The starting design was an antibody Fv modelled against a bacterial DUF5678 domain-containing protein, sitting on a largely helical surface beside a short strand. Every structure and outcome described here was computed, and none rests on a binding measurement.

Target: MTDKKRFLEKNSILIKEFDRYVLEHPAFANKIPDNALVVMHLEGDDEFNNWAKETAQSVAEKDNPIVYVTITELKPVRSRIEKLKLELAA

Starting design: VH: QVQLVQSGAEVKKPGASVKVSCKASGYNIKKYIMNWMRQAPGQGLEWMGWIAAFLDFATYADKFQGRVTFTLDTSISTAYMELSRLRSDDTAVYYCARSDNGFNFLQSYPGIWGQGTLVTVSS VL: DVVMTQSPLSLPVTLGQPASISCRSSQSLGESGVNSYLHWYLQKPGQSPQLLIYLASNRASGVPDRFSGSGSGTDFTLKISRVEAEDVGVYYCMQTYGLPHTFGQGTKLEIK

This is the structural model for those sequences.
């Protein structure tokens, strides 16, 4: 897997997590300017963060404010099983 | 004034390759994602993948992985799609489409489309 | 792959009457209150597709305001308030939430 594919996949995951976060915190959405290029950063991942910043700068137009959203902590991945039942076949 | 002009129709035999060109004008091809789609006769649209010069990267739908290659020649503002080992079910109109830059410039969707290129694969 | 299911597949409409097209996805394309990764296209007879609605509810440049999009999660709707002769063609929804990107099977709108 190339570094670019890995970065694109990470960015997609982080954007979707941010979308979910904003849904749960609607006042936060008001802080994002119209036409903003939203750039995801993950604290502790300098390689990704540099890539994301440079990519946004290369495509930004005069009317695209760049907004950095730095995620400082992600919850660990956990099972979504709420309840289960174990049955042994006779 | 953004315009995508594709190469003309092609007739190919099974096992051959085809290379479709898509010449862009009215914008900087380096700053946008270029999508490729196809549409078999009487059928719906199918996304094949995209390429972006600013990422130096291309991605392909799994069913085309290994048979399709996207390239760009930015000096002449032209995108290319090459499909190899052609089969009769590859008969379709092939479209290029420039992304629109919506909310997230990395989460793009097709905007302006080329006129389409009919590729017919027959014995 | 995200499966996109349109209904109806064929839609005869009287000129000047409203029309409504449904698109359902096999998984969520985004939540209410943020942009959903769902787009609508019209392919007029003999033409390439053209973008009508992006991110569920935003009209593309030059698209008449009789076209509107709504929905979130897995259920999306395209509405035409008053159908005109130029609206004839096949309508497709498309998701860009996940890879591969996928289209619905199309809805053919005809004037009866």
């Amino acid at each position: 897997m190339t570094d670019k594919k890995r970065f694109l996949e990470k960015n997609s995951i982080l954007i979707k997590e941010f979308d979910r976060y904003v849904l749960e915190h609607p006042a936060f959405a008001n802080k994002i300017p119209d036409n903003a290029l939203v750039v995801m950063h993950l604290e502790g991942d300098d390689e990704f963060n540099n890539w994301a910043k440079e990519t946004a700068q290369s495509v930004a137009e005069k009317d695209n404010p760049i907004v950095y959203v730095t995620i400082t902590e992600l919850k660990p991945v956990r099972s979504r099983i709420e309840k289960l039942k174990l049955e042994l076949a006779a | 004034q953004v315009q995508l002009v594709q190469s003309g129709a092609e007739v190919k035999k099974p096992g051959a390759s085809v290379k479709v060109s898509c010449k862009a004008s009215g914008y900087n091809i380096k700053k946008y994602i270029m999508n490729w789609m196809r549409q078999a006769p009487g059928q719906g649209l199918e996304w094949m993948g995209w390429i972006a010069a600013f990422l130096d990267f291309a991605t392909y739908a799994d069913k085309f992985q290994g048979r399709v290659t996207f390239t760009l020649d930015t000096s002449i503002s032209t995108a290319y799609m090459e499909l190899s080992r052609l089969r009769s079910d590859d008969t379709a109109v092939y479209y290029c489409a420039r992304s629109d830059n919506g909310f997230n410039f990395l989460q793009s969707y097709p905007g302006i489309w080329g006129q389409g290129t009919l590729v017919t694969v027959s014995s | 792959d995200v499966v996109m299911t349109q209904s109806p597949l064929s839609l005869p409409v009287t000129l000047g009457q409203p029309a409504s097209i449904s698109c359902r996805s096999s998984q969520s394309l985004g939540e209410s209150g943020v942009n959903s990764y769902l787009h609508w296209y019209l392919q007029k007879p003999g033409q390439s597709p053209q973008l009508l609605i992006y991110l569920a509810s935003n009209r593309a440049s030059g698209v008449p305001d009789r076209f509107s999009g709504s929905g979130s999660g897995t259920d999306f709707t395209l509405k035409i308030s008053r159908v005109e002769a130029e609206d004839v063609g096949v309508y497709y929804c498309m998701q860009t939430y996940g890879l591969p990107h996928t289209f619905g099977q199309g809805t053919k709108l005809e004037i009866k």

Antibody residues are marked HC (heavy chain) or LC (light chain) and numbered sequentially along each chain; unmarked residues belong to the target. In CDR-H2, HC F54 lay against T55 and V59, while HC L55, HC D56 and HC F57 gathered around K4, K5 and L8. CDR-H3 placed HC F103 on V38, HC N104 on I15, HC F105 on T55, A56 and V59, and HC L106 on L8 and N11. LC E31 touched L23, LC Y37 hydrogen-bonded to D19, and LC Y97 met K16. Each mutant was built on the best design so far, called the template, and compared with it.

The first mutant carried HC N101R, replacing a CDR-H3 asparagine that had no consistent contact with the target. It outperformed the starting design in silico and became the template. The arginine hydrogen-bonded to the backbone of V59, suggesting that its longer side chain spanned a gap that asparagine could not.

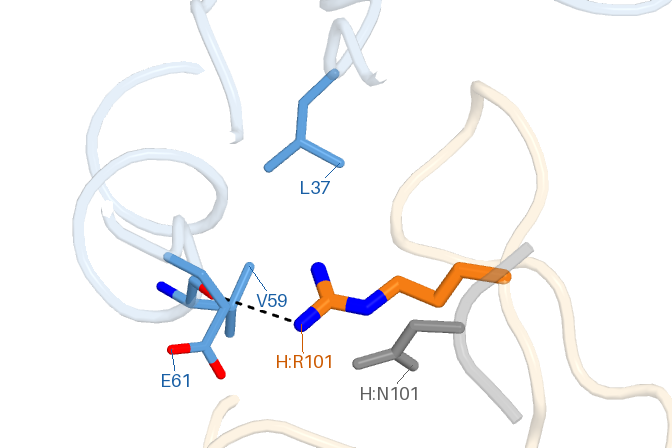
HC N101R is shown with the old side chain in gray, the new one in orange, and target residues L37, V59 and E61 in blue. These views use one predicted model apiece and draw its polar contacts as dashes; the description keeps to bonds found in a majority of the models.

HC F105D put aspartate in place of a CDR-H3 ring that rested on L37, T55, A56 and V59. This mutant underperformed badly in silico and was dropped. It could not be placed reliably on the target, so its contacts were unknown. A short, charged side chain would probably pay heavily to shed its water against such a nonpolar patch.

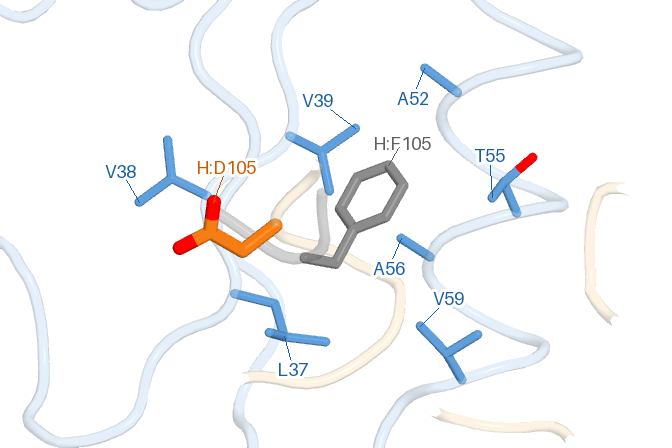
HC F105D is overlaid on the template's pose, among target residues including L37, T55, A56 and V59.

Next came HC D56A + HC F57Y + HC F105I. The aspartate had held K4 through a salt bridge and a backbone hydrogen bond, HC F57 had touched K5 and L8, and HC F105 had covered L37, T55, A56 and V59. The combination underperformed in silico, leaving the template unchanged. Alanine only grazed K4, tyrosine kept just L8, and isoleucine reached L37 and T55, although HC N104 gained a hydrogen bond to the V38 backbone. The lost charge pair and thinner packing were both plausible causes, but this mutant could not separate them.

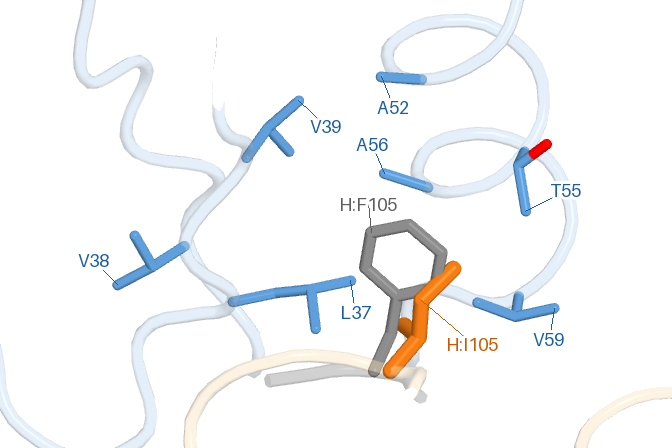
The HC F105I swap appears with target residues L37, V38, V39, A52, T55, A56 and V59.

LC Y37W exchanged a CDR-L1 tyrosine that leaned on K16 and hydrogen-bonded to D19. In silico it outperformed the template, and the swap was carried forward. Tryptophan, whose ring NH can also donate a hydrogen bond, kept the link to D19 while lying against I15. Elsewhere, HC Y32 bonded to E61, HC N104 bonded to the V38 backbone and HC R101 settled against V59, whereas HC L55 lost its backbone bond to K4 and HC F105 left V59. The benefit may have come from the broader ring on nonpolar I15, from these wider adjustments, or from both.

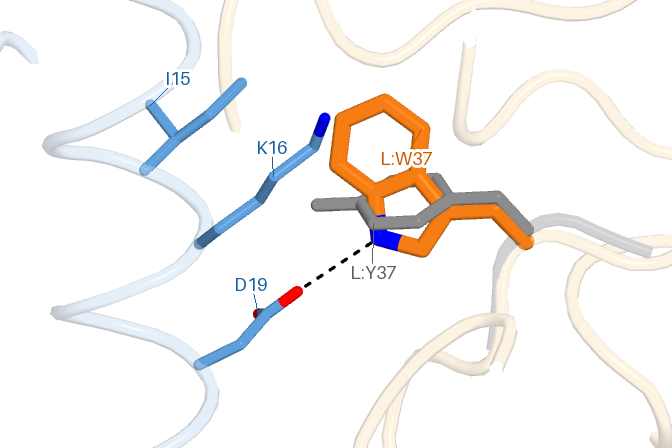
LC Y37W is drawn beside target residues I15, K16 and D19.

In CDR-H1, HC K31N replaced a lysine that lay along V59 and hydrogen-bonded to the A60 backbone. The mutant underperformed by a wide margin in silico and was set aside. Asparagine still touched V59 but bonded to E61 instead. HC R101 lost its packing against V59 and HC F105 lost W51, while new contacts joined HC L55 to K4, HC R101 to N64 and HC L106 to W51. Lysine's reach, or its charge near E61, may have mattered, though this mixed exchange did not explain so large a drop.

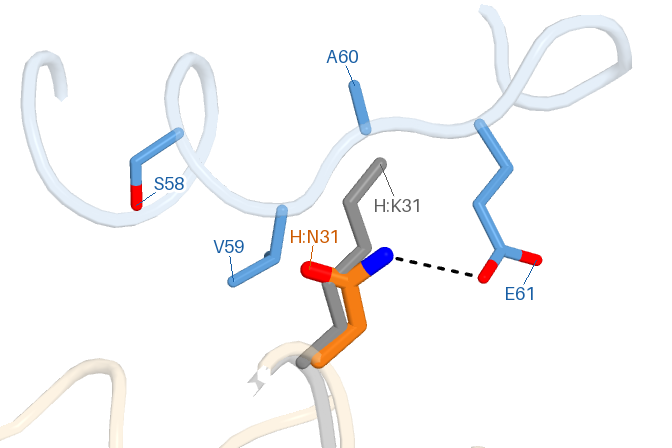
HC K31N is seen with target residues S58, V59, A60 and E61.

HC F103R altered a CDR-H3 residue that contacted I15, F18, D19 and V38 and shared a main-chain hydrogen bond with V38. It performed about level with the template in silico and was not adopted. Arginine retained the bond and the packing at V38 but gave up the other contacts, and LC W37 picked up K16. The backbone pairing, which either residue can supply, seemed more important here than the ring.

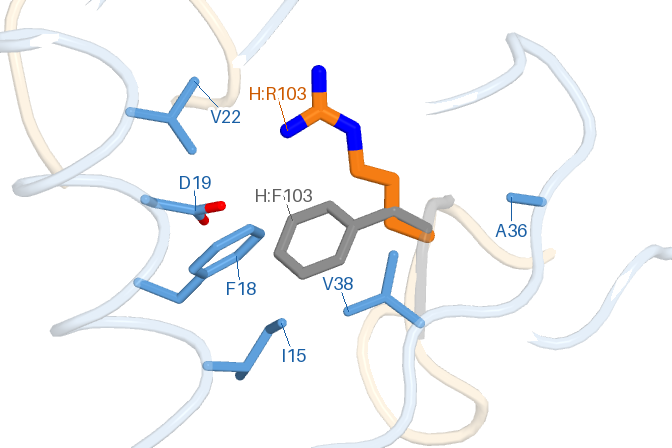
HC F103R is shown among target residues including I15, F18, D19 and V38.

HC Y109W enlarged a CDR-H3 aromatic residue that had no lasting contact with the target. This mutant outperformed the template in silico and took its place. Tryptophan made no regular contact either, so the interface offered no explanation. Better support for the loop's shape was one untested possibility.

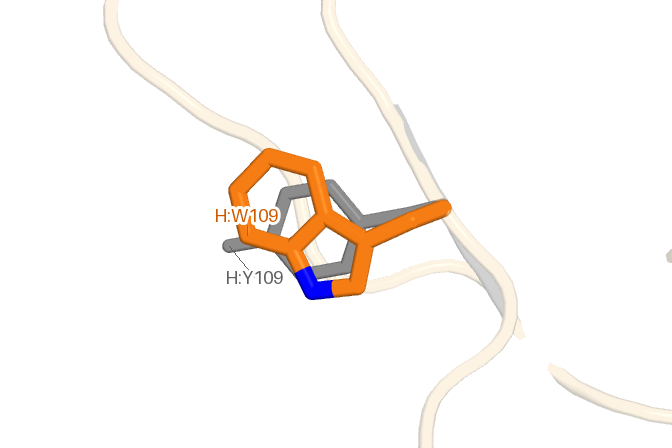
HC Y109W is shown with no target residue near enough to draw.

HC F54Y + HC R101S + HC F105L changed residues facing the same target helix. HC F54 had touched T55 and V59, HC R101 had lain against V59 and bonded to its backbone, and HC F105 had contacted N11, W51, T55 and A56. The mutant severely underperformed in silico, and none of its swaps was kept. No dependable pose emerged. An added hydroxyl, a shortened hydrogen-bond donor and a smaller hydrophobic group could each have loosened the fit, so no single swap could be blamed.

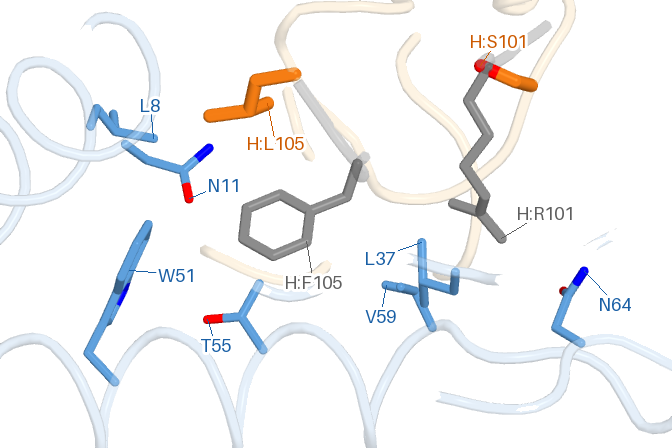
HC F105L and HC R101S are laid onto the template's pose, with target residues including N11, W51, T55 and V59.

Another combination was HC F57Y + HC F103R + HC N104L. In the template, HC F57 touched K5 and L8, and HC F103 met I15, F18 and V38 while pairing with the V38 backbone. HC N104 lay on I15 and hydrogen-bonded to N11 and the V38 backbone. The mutant outperformed the template in silico, and all three swaps were carried forward.

Tyrosine now contacted K4, K5 and L8, arginine kept only the backbone pairing, and leucine covered I15, F18 and V38. HC R101 gained a salt bridge to E61, and HC F105 gained L37 and a backbone bond to N11. Lost were the bonds from HC K31 to A60 and HC Y32 to E61, along with the packing of HC R101 on V59. Leucine apparently took over the nonpolar patch vacated by HC F103. Since HC F103R alone had been neutral, the gain probably involved the other swaps, though neither was isolated.

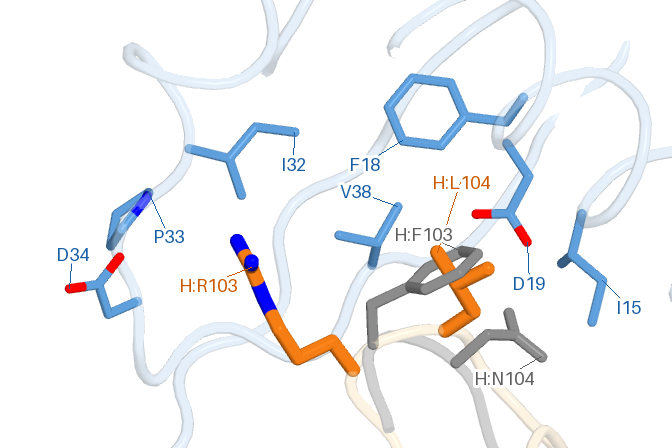
HC N104L and HC F103R appear with target residues including I15, F18, D19 and V38.

HC F54R placed arginine where a CDR-H2 ring had rested on T55 and V59. In silico the mutant greatly underperformed the template, which was retained. Its position on the target was too uncertain to read contacts from. The methyl groups of threonine and valine likely suited a flat, nonpolar ring much better than a flexible, charged chain.

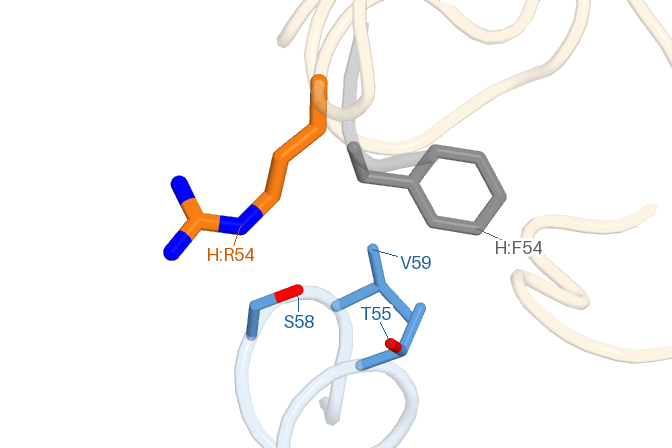
HC F54R is superimposed on the template's pose beside target residues T55, S58 and V59.

HC D56G removed the side chain of a CDR-H2 residue that engaged K4 through packing, a salt bridge and a backbone hydrogen bond. The mutant underperformed sharply in silico and was discarded. Glycine had no stable contact, the antibody shifted on the target, and HC Y57 came away from L8. Losing the charge pair, perhaps compounded by glycine's flexibility, may have unmoored the loop. That reading also fitted the earlier mutant containing HC D56A.

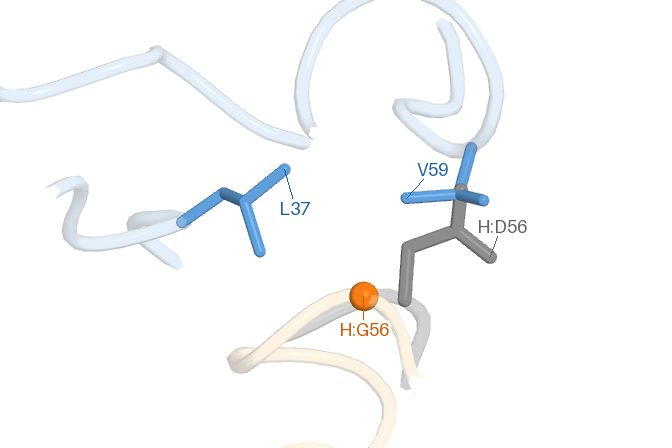
HC D56G is shown with the template laid onto the mutant's pose, along with target residues L37 and V59.

LC S32T added a methyl group to a CDR-L1 serine that only brushed L23. The mutant roughly matched the template in silico, so serine stayed. Threonine did sit against L23, but this small addition at the edge of the site was apparently too modest to matter.

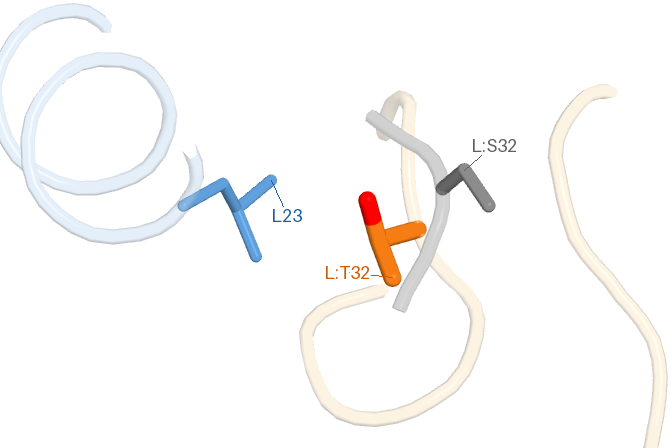
LC S32T is drawn next to target residue L23.

HC L55Q + HC L104I + LC N35Y involved both chains. HC L55 had rested on L8, HC L104 had covered I15, F18 and V38, and LC N35 had scarcely reached D19. Together the swaps underperformed heavily in silico, and the template stood. The mutant had no trustworthy pose. Polar glutamine beside L8, isoleucine's branching near the backbone, or tyrosine's bulk near D19 might each have interfered, but their effects could not be told apart.

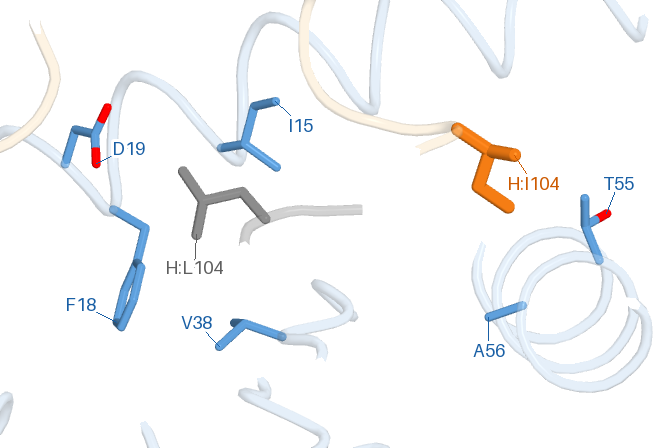
HC L104I is overlaid on the template's pose, with target residues including I15, F18 and V38.

HC F105I was then made on its own. The phenylalanine contacted L37, V39, W51, T55 and A56, and its backbone hydrogen-bonded to N11 and V38. The mutant underperformed in silico and was not kept. Isoleucine preserved the backbone bonds and touched L37, V39 and T55, but missed W51 and A56, while HC L106 picked up W51. A smaller hydrophobic side chain seemed to fill this pocket only partly, consistent with a milder penalty than aspartate had incurred.

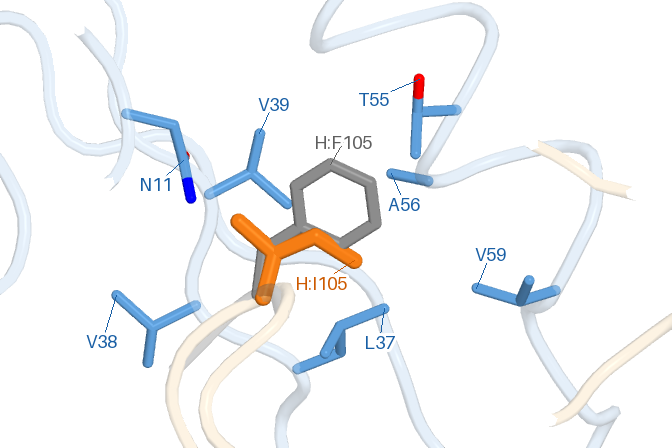
HC F105I is seen among target residues including N11, L37, V39, T55 and A56.

HC Q107K introduced a positive charge at a CDR-H3 glutamine that lightly skimmed I15 and D19. In silico it was on a par with the template, which remained in place. Lysine formed a salt bridge with D19 and HC R103 bonded to the P33 backbone, but HC F105 lost W51. The cost of stripping water from the charges, or the lost packing, may have offset the new bonds.

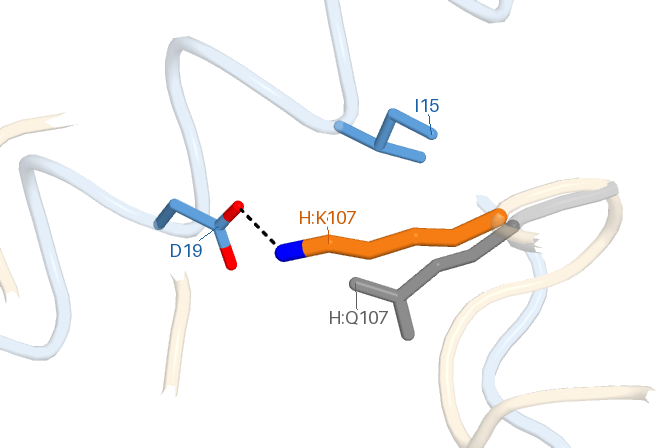
HC Q107K is shown with target residues I15 and D19.

The best design overall carried HC F57Y + HC N101R + HC F103R + HC N104L + HC Y109W + LC Y37W. It far outperformed the starting design in silico, and its interface was predicted with confidence.

Final design: VH: QVQLVQSGAEVKKPGASVKVSCKASGYNIKKYIMNWMRQAPGQGLEWMGWIAAFLDYATYADKFQGRVTFTLDTSISTAYMELSRLRSDDTAVYYCARSDRGRLFLQSWPGIWGQGTLVTVSS VL: DVVMTQSPLSLPVTLGQPASISCRSSQSLGESGVNSWLHWYLQKPGQSPQLLIYLASNRASGVPDRFSGSGSGTDFTLKISRVEAEDVGVYYCMQTYGLPHTFGQGTKLEIK

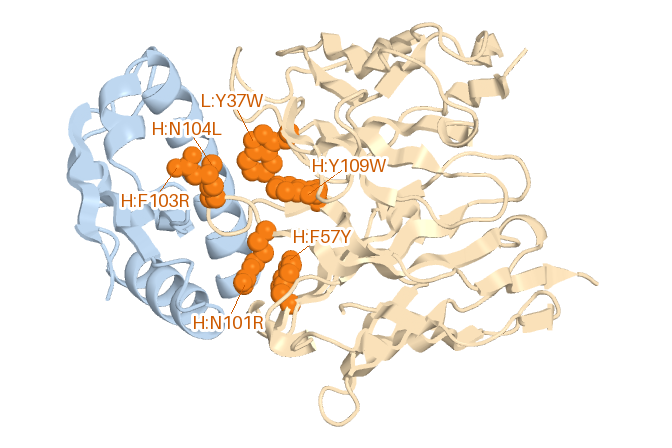
The whole final complex is shown with the target in pale blue, the antibody in pale orange, and side chains that differ from the start as orange spheres.

Against this target, the predictions favored a nonpolar CDR-H3 core registered by backbone hydrogen bonds from HC positions 103 and 105 to V38. Phenylalanine was preferred at HC 105, among L37, V39, W51, T55 and A56. Leucine at HC 104 covered I15, F18 and V38, although it, like tyrosine at HC 57, was supported only in combination. HC 103 accepted either phenylalanine or arginine. Around this core, the predictions favored phenylalanine at HC 54 against T55 and V59, tryptophan at LC 37 by I15 and K16, and, for unclear reasons, tryptophan at HC 109.

The favored charges complemented the target's own, with aspartate at HC 56 facing K4 and long, basic side chains at HC 31 and HC 101 near V59 and E61. Extra contact with L23 or a salt bridge to D19 brought no predicted gain. The swaps to avoid, by these predictions, were those that put a charge at HC 54 or HC 105, shrank HC 105, stripped the acid from HC 56, or traded the HC 31 lysine for asparagine.